Researcher: The target is a phage protein, or possibly one domain of it, and the binder is a nanobody.

Target: MLFMEQIKLSVCGADIVFEPNQTAYNKLINEMAMDNKVAPANNYLMRIVTPETKEALVDVLKRPGAALQLVSKVNDIYAPELEIEVKN

Starting binder: QVQLQESGGGLVQAGGSLRLSCTTSGRTFGTFLNSWFRQAPGEEREFVGAILKINGRTYYADSVKGRFTISRDNAKNTFYLQMNSLKTEDTAVYYCAADKGVSSGYKEEAYAYWGQGTQVTVSS

Co-folded model of the target and the binder:
């Protein structure tokens, strides 16, 4: 595939589709801080949502905690933790 | 479901060093911060420091900056608090915590998962 795969989520009965990319992901990484998590999360999701499901995303983001929960789920798929071991 | 377990507490002389470990078991799905708090007798639990998992940035209370360091070992589901240049006022029960990502990480209400605590005693 030339593009990153789509991530389709069912959120409160609505389908929301994301297309993550490295530029958006790196921006999320660089912006997120201990007391500045929600705005970077919202911005990231808005950058990567497909136009067809953007209105559904906006509606879901009105719910408290939605942005961070969605980012967590998207990143479990897009940027899973690597298995890294220190060799002795 | 999610359990956090501290280890490494004990008695140490002022000026000394101690390393605490926090091992997670179960799923810590959705957490963004791994943090340390401490509570001295008769005091409220206070923030010591945190590491933001997504980018590795660390944050510290002013009282411990330059002396304490937090790190993570993802392969072992463990994060650490390295305490150097310990002072008698560092004496407390130390707790590790993991957040649910809904508020500022300086406050304990941001944290959904807590260990049971490990005693650190710094003698003069």

Where do they meet?

Modeller: The site spans the target's helical residues L28 to N30, the M32 to N36 loop, K37 and V38, a mostly helical stretch from G65 to N75, and a loop around E81. Numbering is sequential along each chain, not an antibody scheme. All structures and binding outcomes here are computed, not measured.

Researcher: The first trial changes binder F to S at position 29 and R to Y at position 57. F29 rests against target K73, and R57 hydrogen-bonds to the backbone of target N30 and M32. Is the target predicted to be held more firmly?

Modeller: No, about as firmly, so the starting design remains the current lead. S29 grazes target S72, and Y57 grazes N30 and M32. Either the old contacts are dispensable or the mutations offset each other.

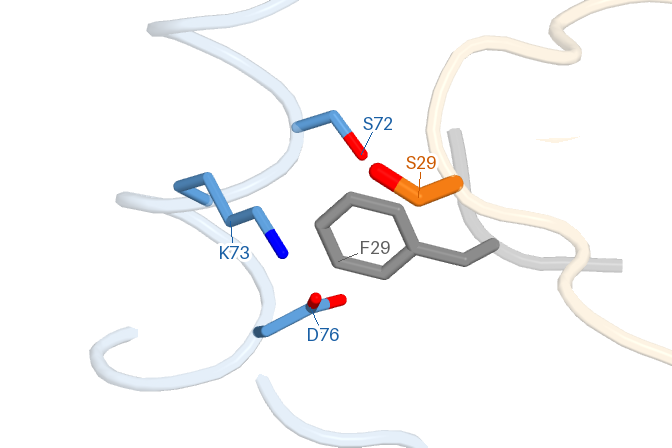
F to S at position 29 near target S72, K73 and D76, with the old side chain gray, the new orange and target residues blue. Only one of the repeated predictions is pictured each time, with dashes for its possible hydrogen bonds; only those that persist from model to model count as bonds in the text.

Researcher: Would R to L at position 57, S to V at 104 and G to A at 105 improve the binder? Besides R57's bonds, S104 brushes target M34 and D35, and G105 brushes M34.

Modeller: Probably not; it looks worse. No reliable pose emerges, so the cause is unclear.

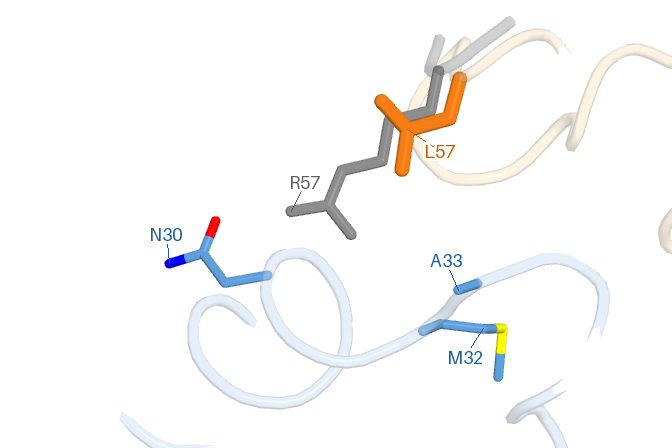
R to L at position 57, beside target N30, M32 and A33.

Researcher: In CDR3, Y106 lies against target M34 and D35. Would you expect Y to D at position 106 to destabilise the complex?

Modeller: No, stability likely stays about the same, and the lead stands. D106 only skims target M34, suggesting the ring is dispensable in this design.

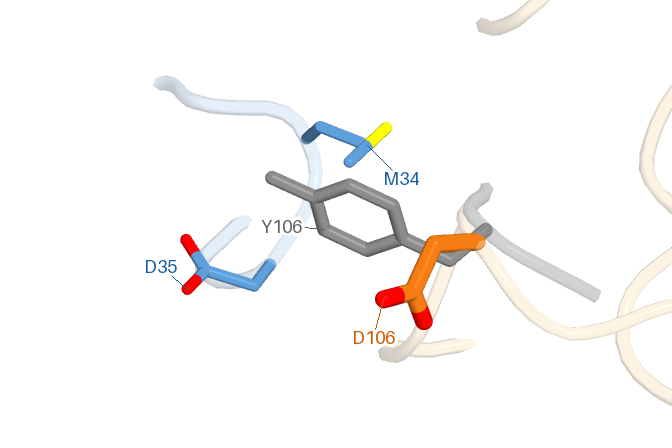
Y to D at position 106, beside target M34 and D35.

Researcher: I only have budget for predicted improvements. Does A to F at position 50, with K to R at 53 and D to Q at 99, qualify? A50 grazes target M34, D99 grazes K37, and K53 has no steady partner.

Modeller: It doesn't; predicted binding drops sharply. The pose is uncertain, and no single mutation can be blamed.

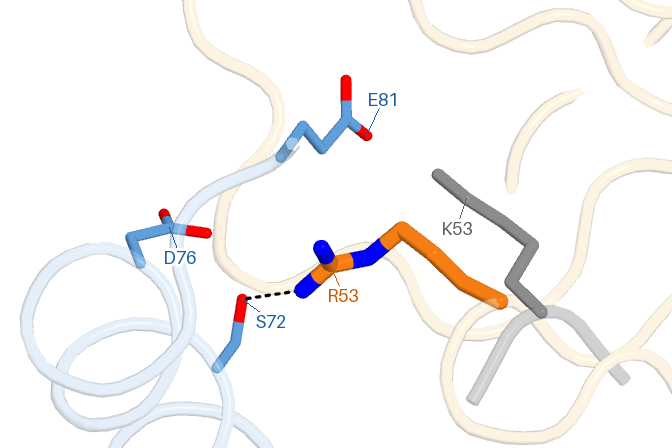
K to R at position 53, with target S72, D76 and E81.

Researcher: In CDR2, Y59 sits against target A33 and M34 and hydrogen-bonds to M34's backbone. Is Y to F at position 59 bad news?

Modeller: Yes, predicted binding is worse. There is no dependable pose, but only the hydroxyl is removed, so its bond probably helps the ring sit there.

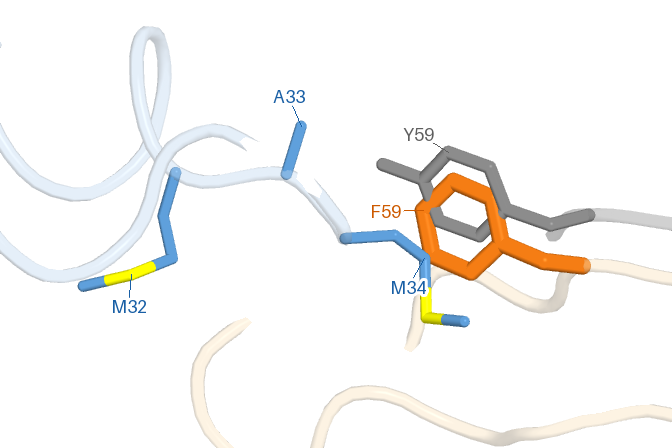
Y to F at position 59, beside target M32, A33 and M34.

Researcher: Binder N55 hydrogen-bonds to the backbone of target I29 and M32; D99 and S104 have only their light contacts. Do N to I at position 55, D to Q at 99 and S to I at 104 tighten the predicted hold?

Modeller: No, it is modelled as far looser, with no trustworthy pose. Isoleucine's side chain cannot make those bonds, though the other mutations may contribute.

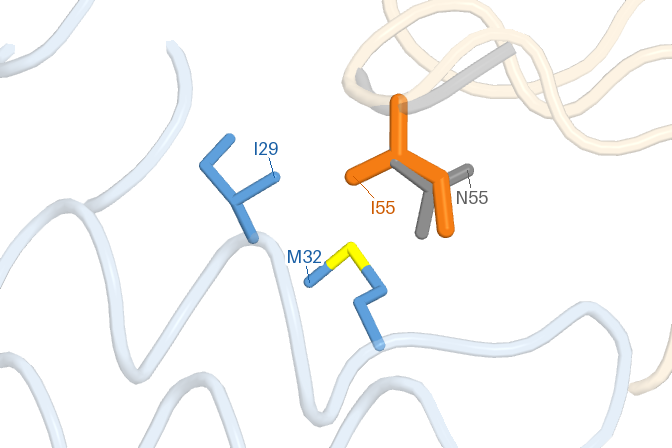
N to I at position 55, laid onto the earlier design's pose beside target I29 and M32.

Researcher: Would N to D at position 55 and Y to L at 106 help? They alter those same backbone bonds and the packing against target M34 and D35.

Modeller: Probably not; it looks far worse, and the pose is unresolved. Aspartate lacks asparagine's hydrogen-bond donor, so both replacements suggest the target's backbone carbonyls want one here, though neither is isolated.

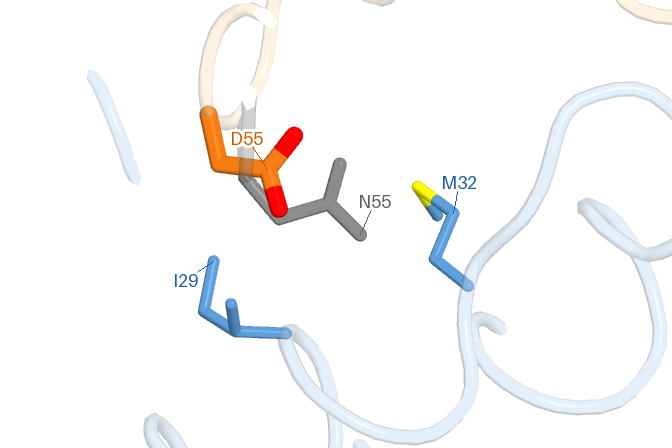
N to D at position 55, beside target I29 and M32.

Researcher: In CDR1, F32 nestles among target M32, K37, L68, V71 and S72, and L33 meets target M34. Would F to M at position 32, L to I at 33 and S to L at the lightly engaged 104 destabilise the complex?

Modeller: Yes, likely by a lot. Losing the aromatic ring could matter, but without a reliable pose that is a guess.

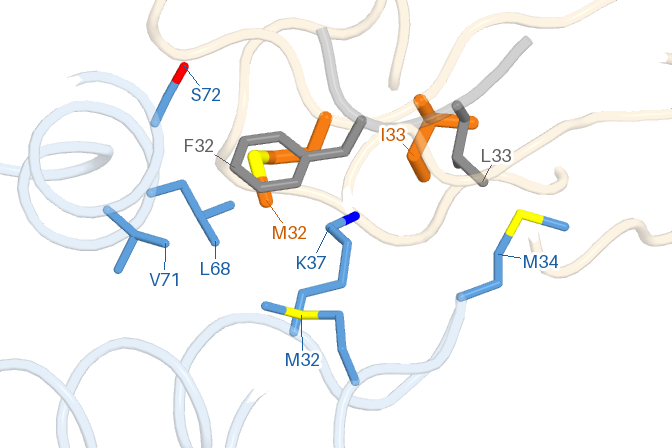
F to M at position 32 and L to I at 33, with target M32, M34, K37, L68, V71 and S72.

Researcher: Does F to Y at position 32, with Y to K at 59, earn a place in the budget? F32 fills that pocket, and Y59 holds target A33 and M34.

Modeller: It does; predicted binding rises greatly, making this the current lead. Y32 stays in the pocket and adds hydrogen bonds to the backbone of target L68 and S72. K59 keeps only packing against target M34, which binder A50 and L52 join as F47 leaves. Binder S104's backbone now bonds to target K37. The new hydroxyl plausibly anchors the ring, but the mutations come as a pair.

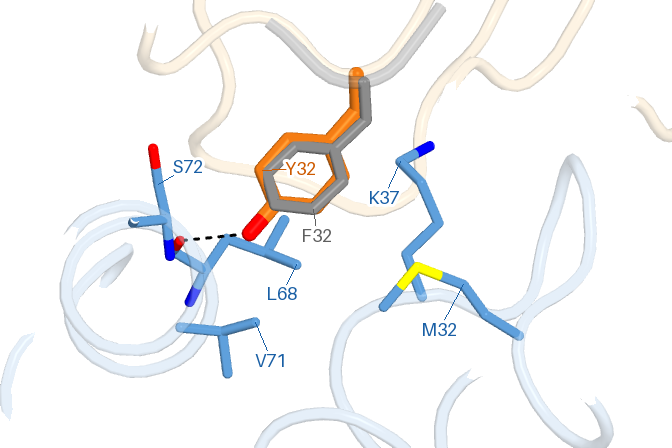
F to Y at position 32, among target M32, K37, L68, V71 and S72.

Researcher: Is R to G at position 57, with G to T at 101, bad news? R57 bonds to target N30 and M32, and G101 skims L68 and Q69.

Modeller: Yes, predicted binding is far worse. G57 only brushes target M34, and T101 brushes G65, L68 and Q69. Binder G30's bond and Y32's packing with target S72 disappear, as does binder R72's salt bridge to E81, suggesting the binder shifts.

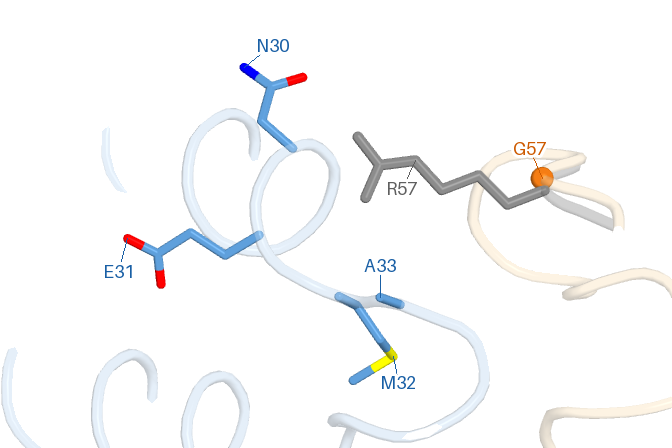
R to G at position 57, beside target N30 to A33.

Researcher: In the current lead, F29 rests on target D76. Does F to S at position 29 alone give a firmer predicted hold?

Modeller: Yes, firmer, and it becomes the current lead. S29 hydrogen-bonds to target D76, and its backbone takes over binder G30's bond to S72, while Y32 stops packing against S72. A small polar group seems to suit the aspartate better than a nonpolar ring. The earlier neutral trial had a different background and also mutated position 57.

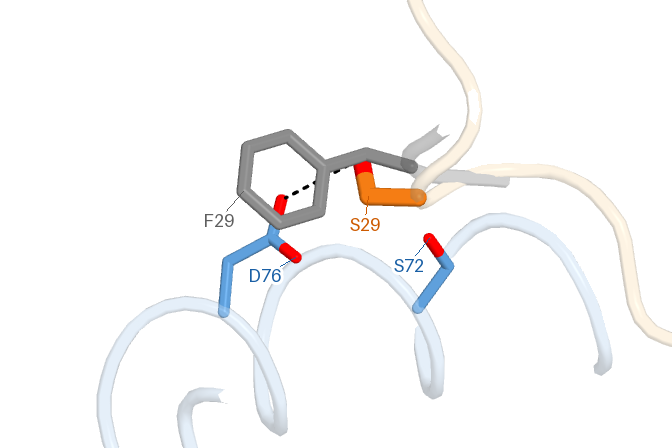
F to S at position 29, beside target S72 and D76.

Researcher: Would I to P at position 54 and D to E at 99 make the binder better? I54 covers target L28, I29 and M32, and D99 grazes K37.

Modeller: Probably not; it looks far worse. E99 gains a salt bridge to target K37, but P54 reaches only M32, and framework links to target E81 and L82 vanish. Proline may sacrifice hydrophobic coverage and distort CDR2.

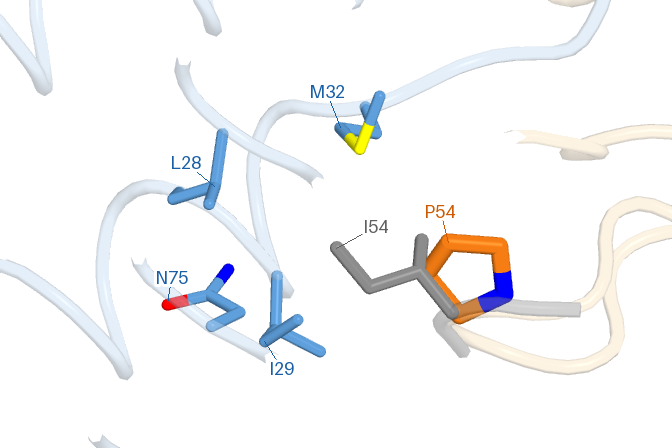
I to P at position 54, with target L28, I29, M32 and N75.

Researcher: Binder T28 makes no lasting contact. Would T to L at position 28 destabilise the complex?

Modeller: No, stability is likely about the same, so the lead stays. Leucine finds no partner either. Binder R27 loses a like-charge approach to target K73, and S29 loses its bond to S72; these may cancel.

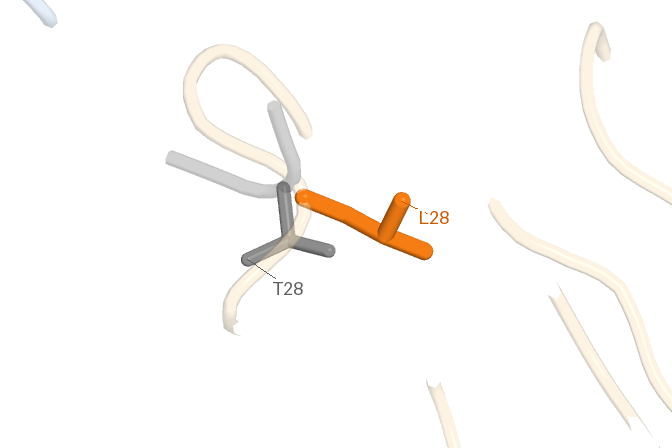
T to L at position 28, with no target residue close enough to draw.

Researcher: Does G to Y at position 101, with Y to D at 106, qualify as an improvement? G101 skims target L68 and Q69, and Y106 lies against M34 and D35.

Modeller: It doesn't; predicted binding falls steeply. Y101 presses against target L68 and Q69, but D106 disengages, and binder Y32, L52 and R72 lose contacts. The mutation at 106 was tolerated earlier, so I suspect bulk at 101.

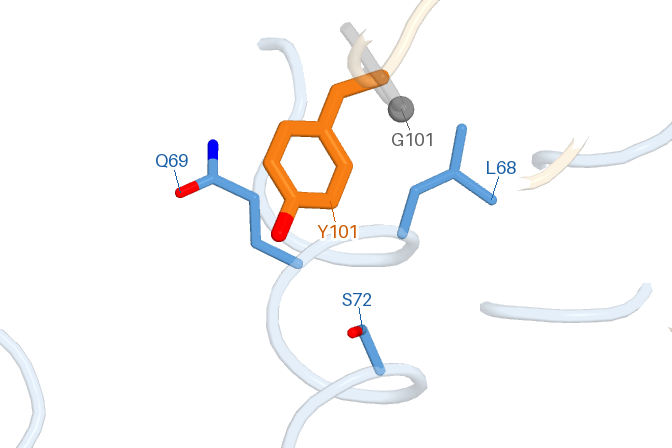
G to Y at position 101, beside target L68, Q69 and S72.

Researcher: Is G to L at position 101 alone, by the same target L68 and Q69, bad news?

Modeller: Yes, predicted binding is much weaker. L101 meets target Q69, but binder V102 loses its packing there, and binder S104 and N74 lose bonds to the backbone of K37 and L82, respectively. Glycine probably permits a close CDR3 fit that side chains disturb.

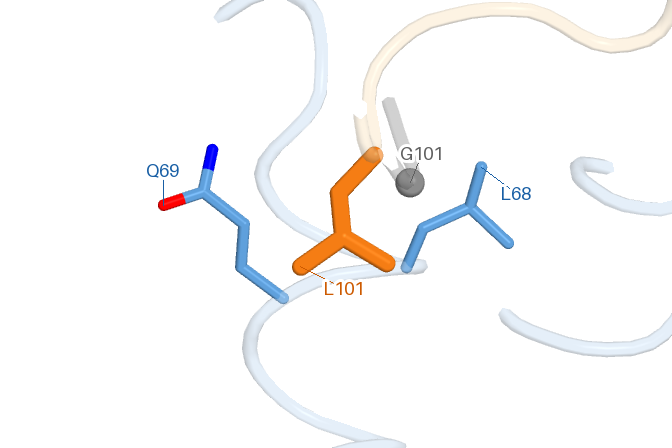
G to L at position 101, beside target L68 and Q69.

Researcher: Do T to L at position 28, N to L at 34 and K to Y at 59 strengthen the predicted hold? Binder T28 and N34 lack steady contacts, while K59 leans on target M34.

Modeller: Yes, and all three pass into the current lead. Neither leucine engages the target. Y59 again covers target A33 and M34 and bonds to M34's backbone. Binder F47 replaces A50 against M34, and G30 takes back the S72 bond from S29. Restored tyrosine is the likeliest cause, though the leucines could act indirectly.

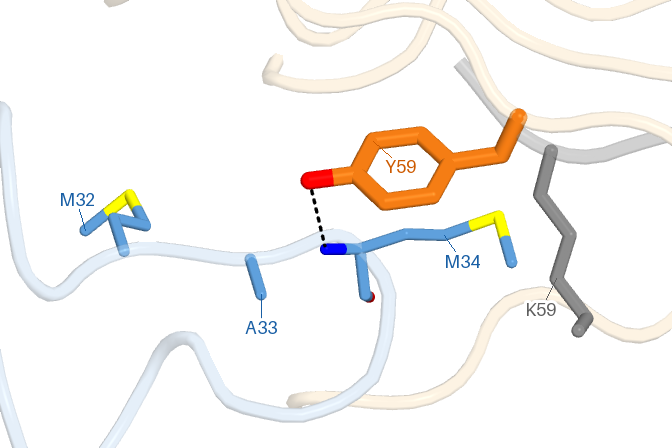
K to Y at position 59, beside target M32, A33 and M34.

Researcher: Would T to V at position 31, Y to F at 32 and Y to R at 106 improve things? T31 has no steady partner, Y32 bonds to target L68 and S72, and Y106 covers M34 and D35.

Modeller: Probably not; it looks far worse. V31 stays unengaged, F32 keeps the packing without the bonds, and R106 keeps only target M34. Binder V102 and S104 also lose contacts. This fits a role for Y32's hydroxyl without isolating it.

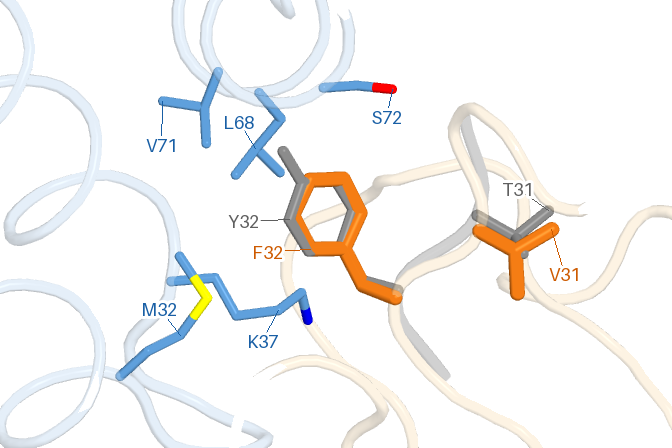
Y to F at position 32 and T to V at 31, with target M32, K37, L68, V71 and S72.

Researcher: Binder G105's backbone now bonds to target K37. Would you expect G to R at position 105 to destabilise the complex?

Modeller: Yes, likely severely. R105 merely brushes target D35. Its bond to K37 goes, along with one from binder S104, and V102 leaves target G65 and Q69. Arginine may reshape the loop or repel the lysine.

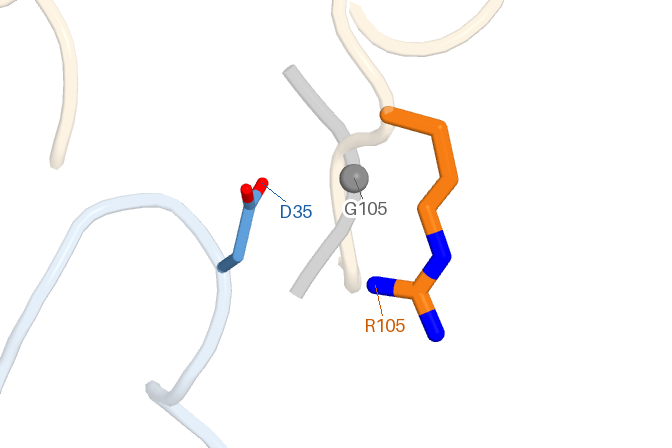
G to R at position 105, beside target D35.

Researcher: Do Y to W at position 32, G to E at 101 and S to W at 103 merit the budget? Y32 is bonded in its pocket, G101 skims target L68 and Q69, and S103's backbone bonds to K37.

Modeller: They don't; predicted binding goes far down. W32 fills the pocket without tyrosine's bonds, E101 meets target Q69, and W103 only grazes M34 and K37. Binder S104 loses its K37 bonds, and V102 leaves Q69. Crowding is plausible, but the blame cannot be divided.

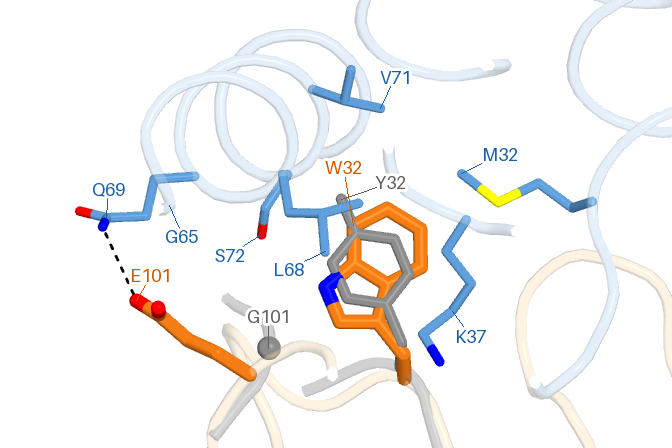
Y to W at position 32 and G to E at 101, with target residues including M32, K37, L68 and Q69.

Researcher: Which design comes out best?

Modeller: The one carrying T to L at position 28, F to S at 29, F to Y at 32 and N to L at 34, with Y59 restored. It is predicted to bind far better than the start, with a confidently modelled interface.

Final binder: QVQLQESGGGLVQAGGSLRLSCTTSGRLSGTYLLSWFRQAPGEEREFVGAILKINGRTYYADSVKGRFTISRDNAKNTFYLQMNSLKTEDTAVYYCAADKGVSSGYKEEAYAYWGQGTQVTVSS

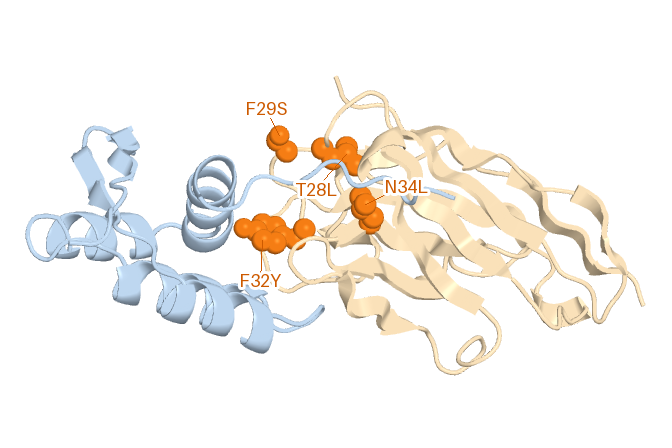
The final complex, with the target pale blue, the binder pale orange and side chains that differ from the start as orange spheres.

Researcher: What does this target want from a binder?

Modeller: The predictions favor hydrophobic packing combined with hydrogen bonds to the target's backbone. Tyrosine supplies both at binder position 32, by target L68 and S72, and at 59, by M34. In CDR2, the favored design keeps hydrophobic I54 and donors N55 and R57 against target L28 to M32, though none is mutated alone. Serine is preferred to phenylalanine at 29 in the improved background, and framework R72 keeps its salt bridge to target E81.

In CDR3, the predictions favor glycine at 101 and 105, with V102 against target G65 and Q69 and the backbone of 103 to 105 bonding to target K37. They argue against enlarging those glycines or removing hydrogen-bond donors at 32, 55 and 59, even when a replacement offers packing of its own.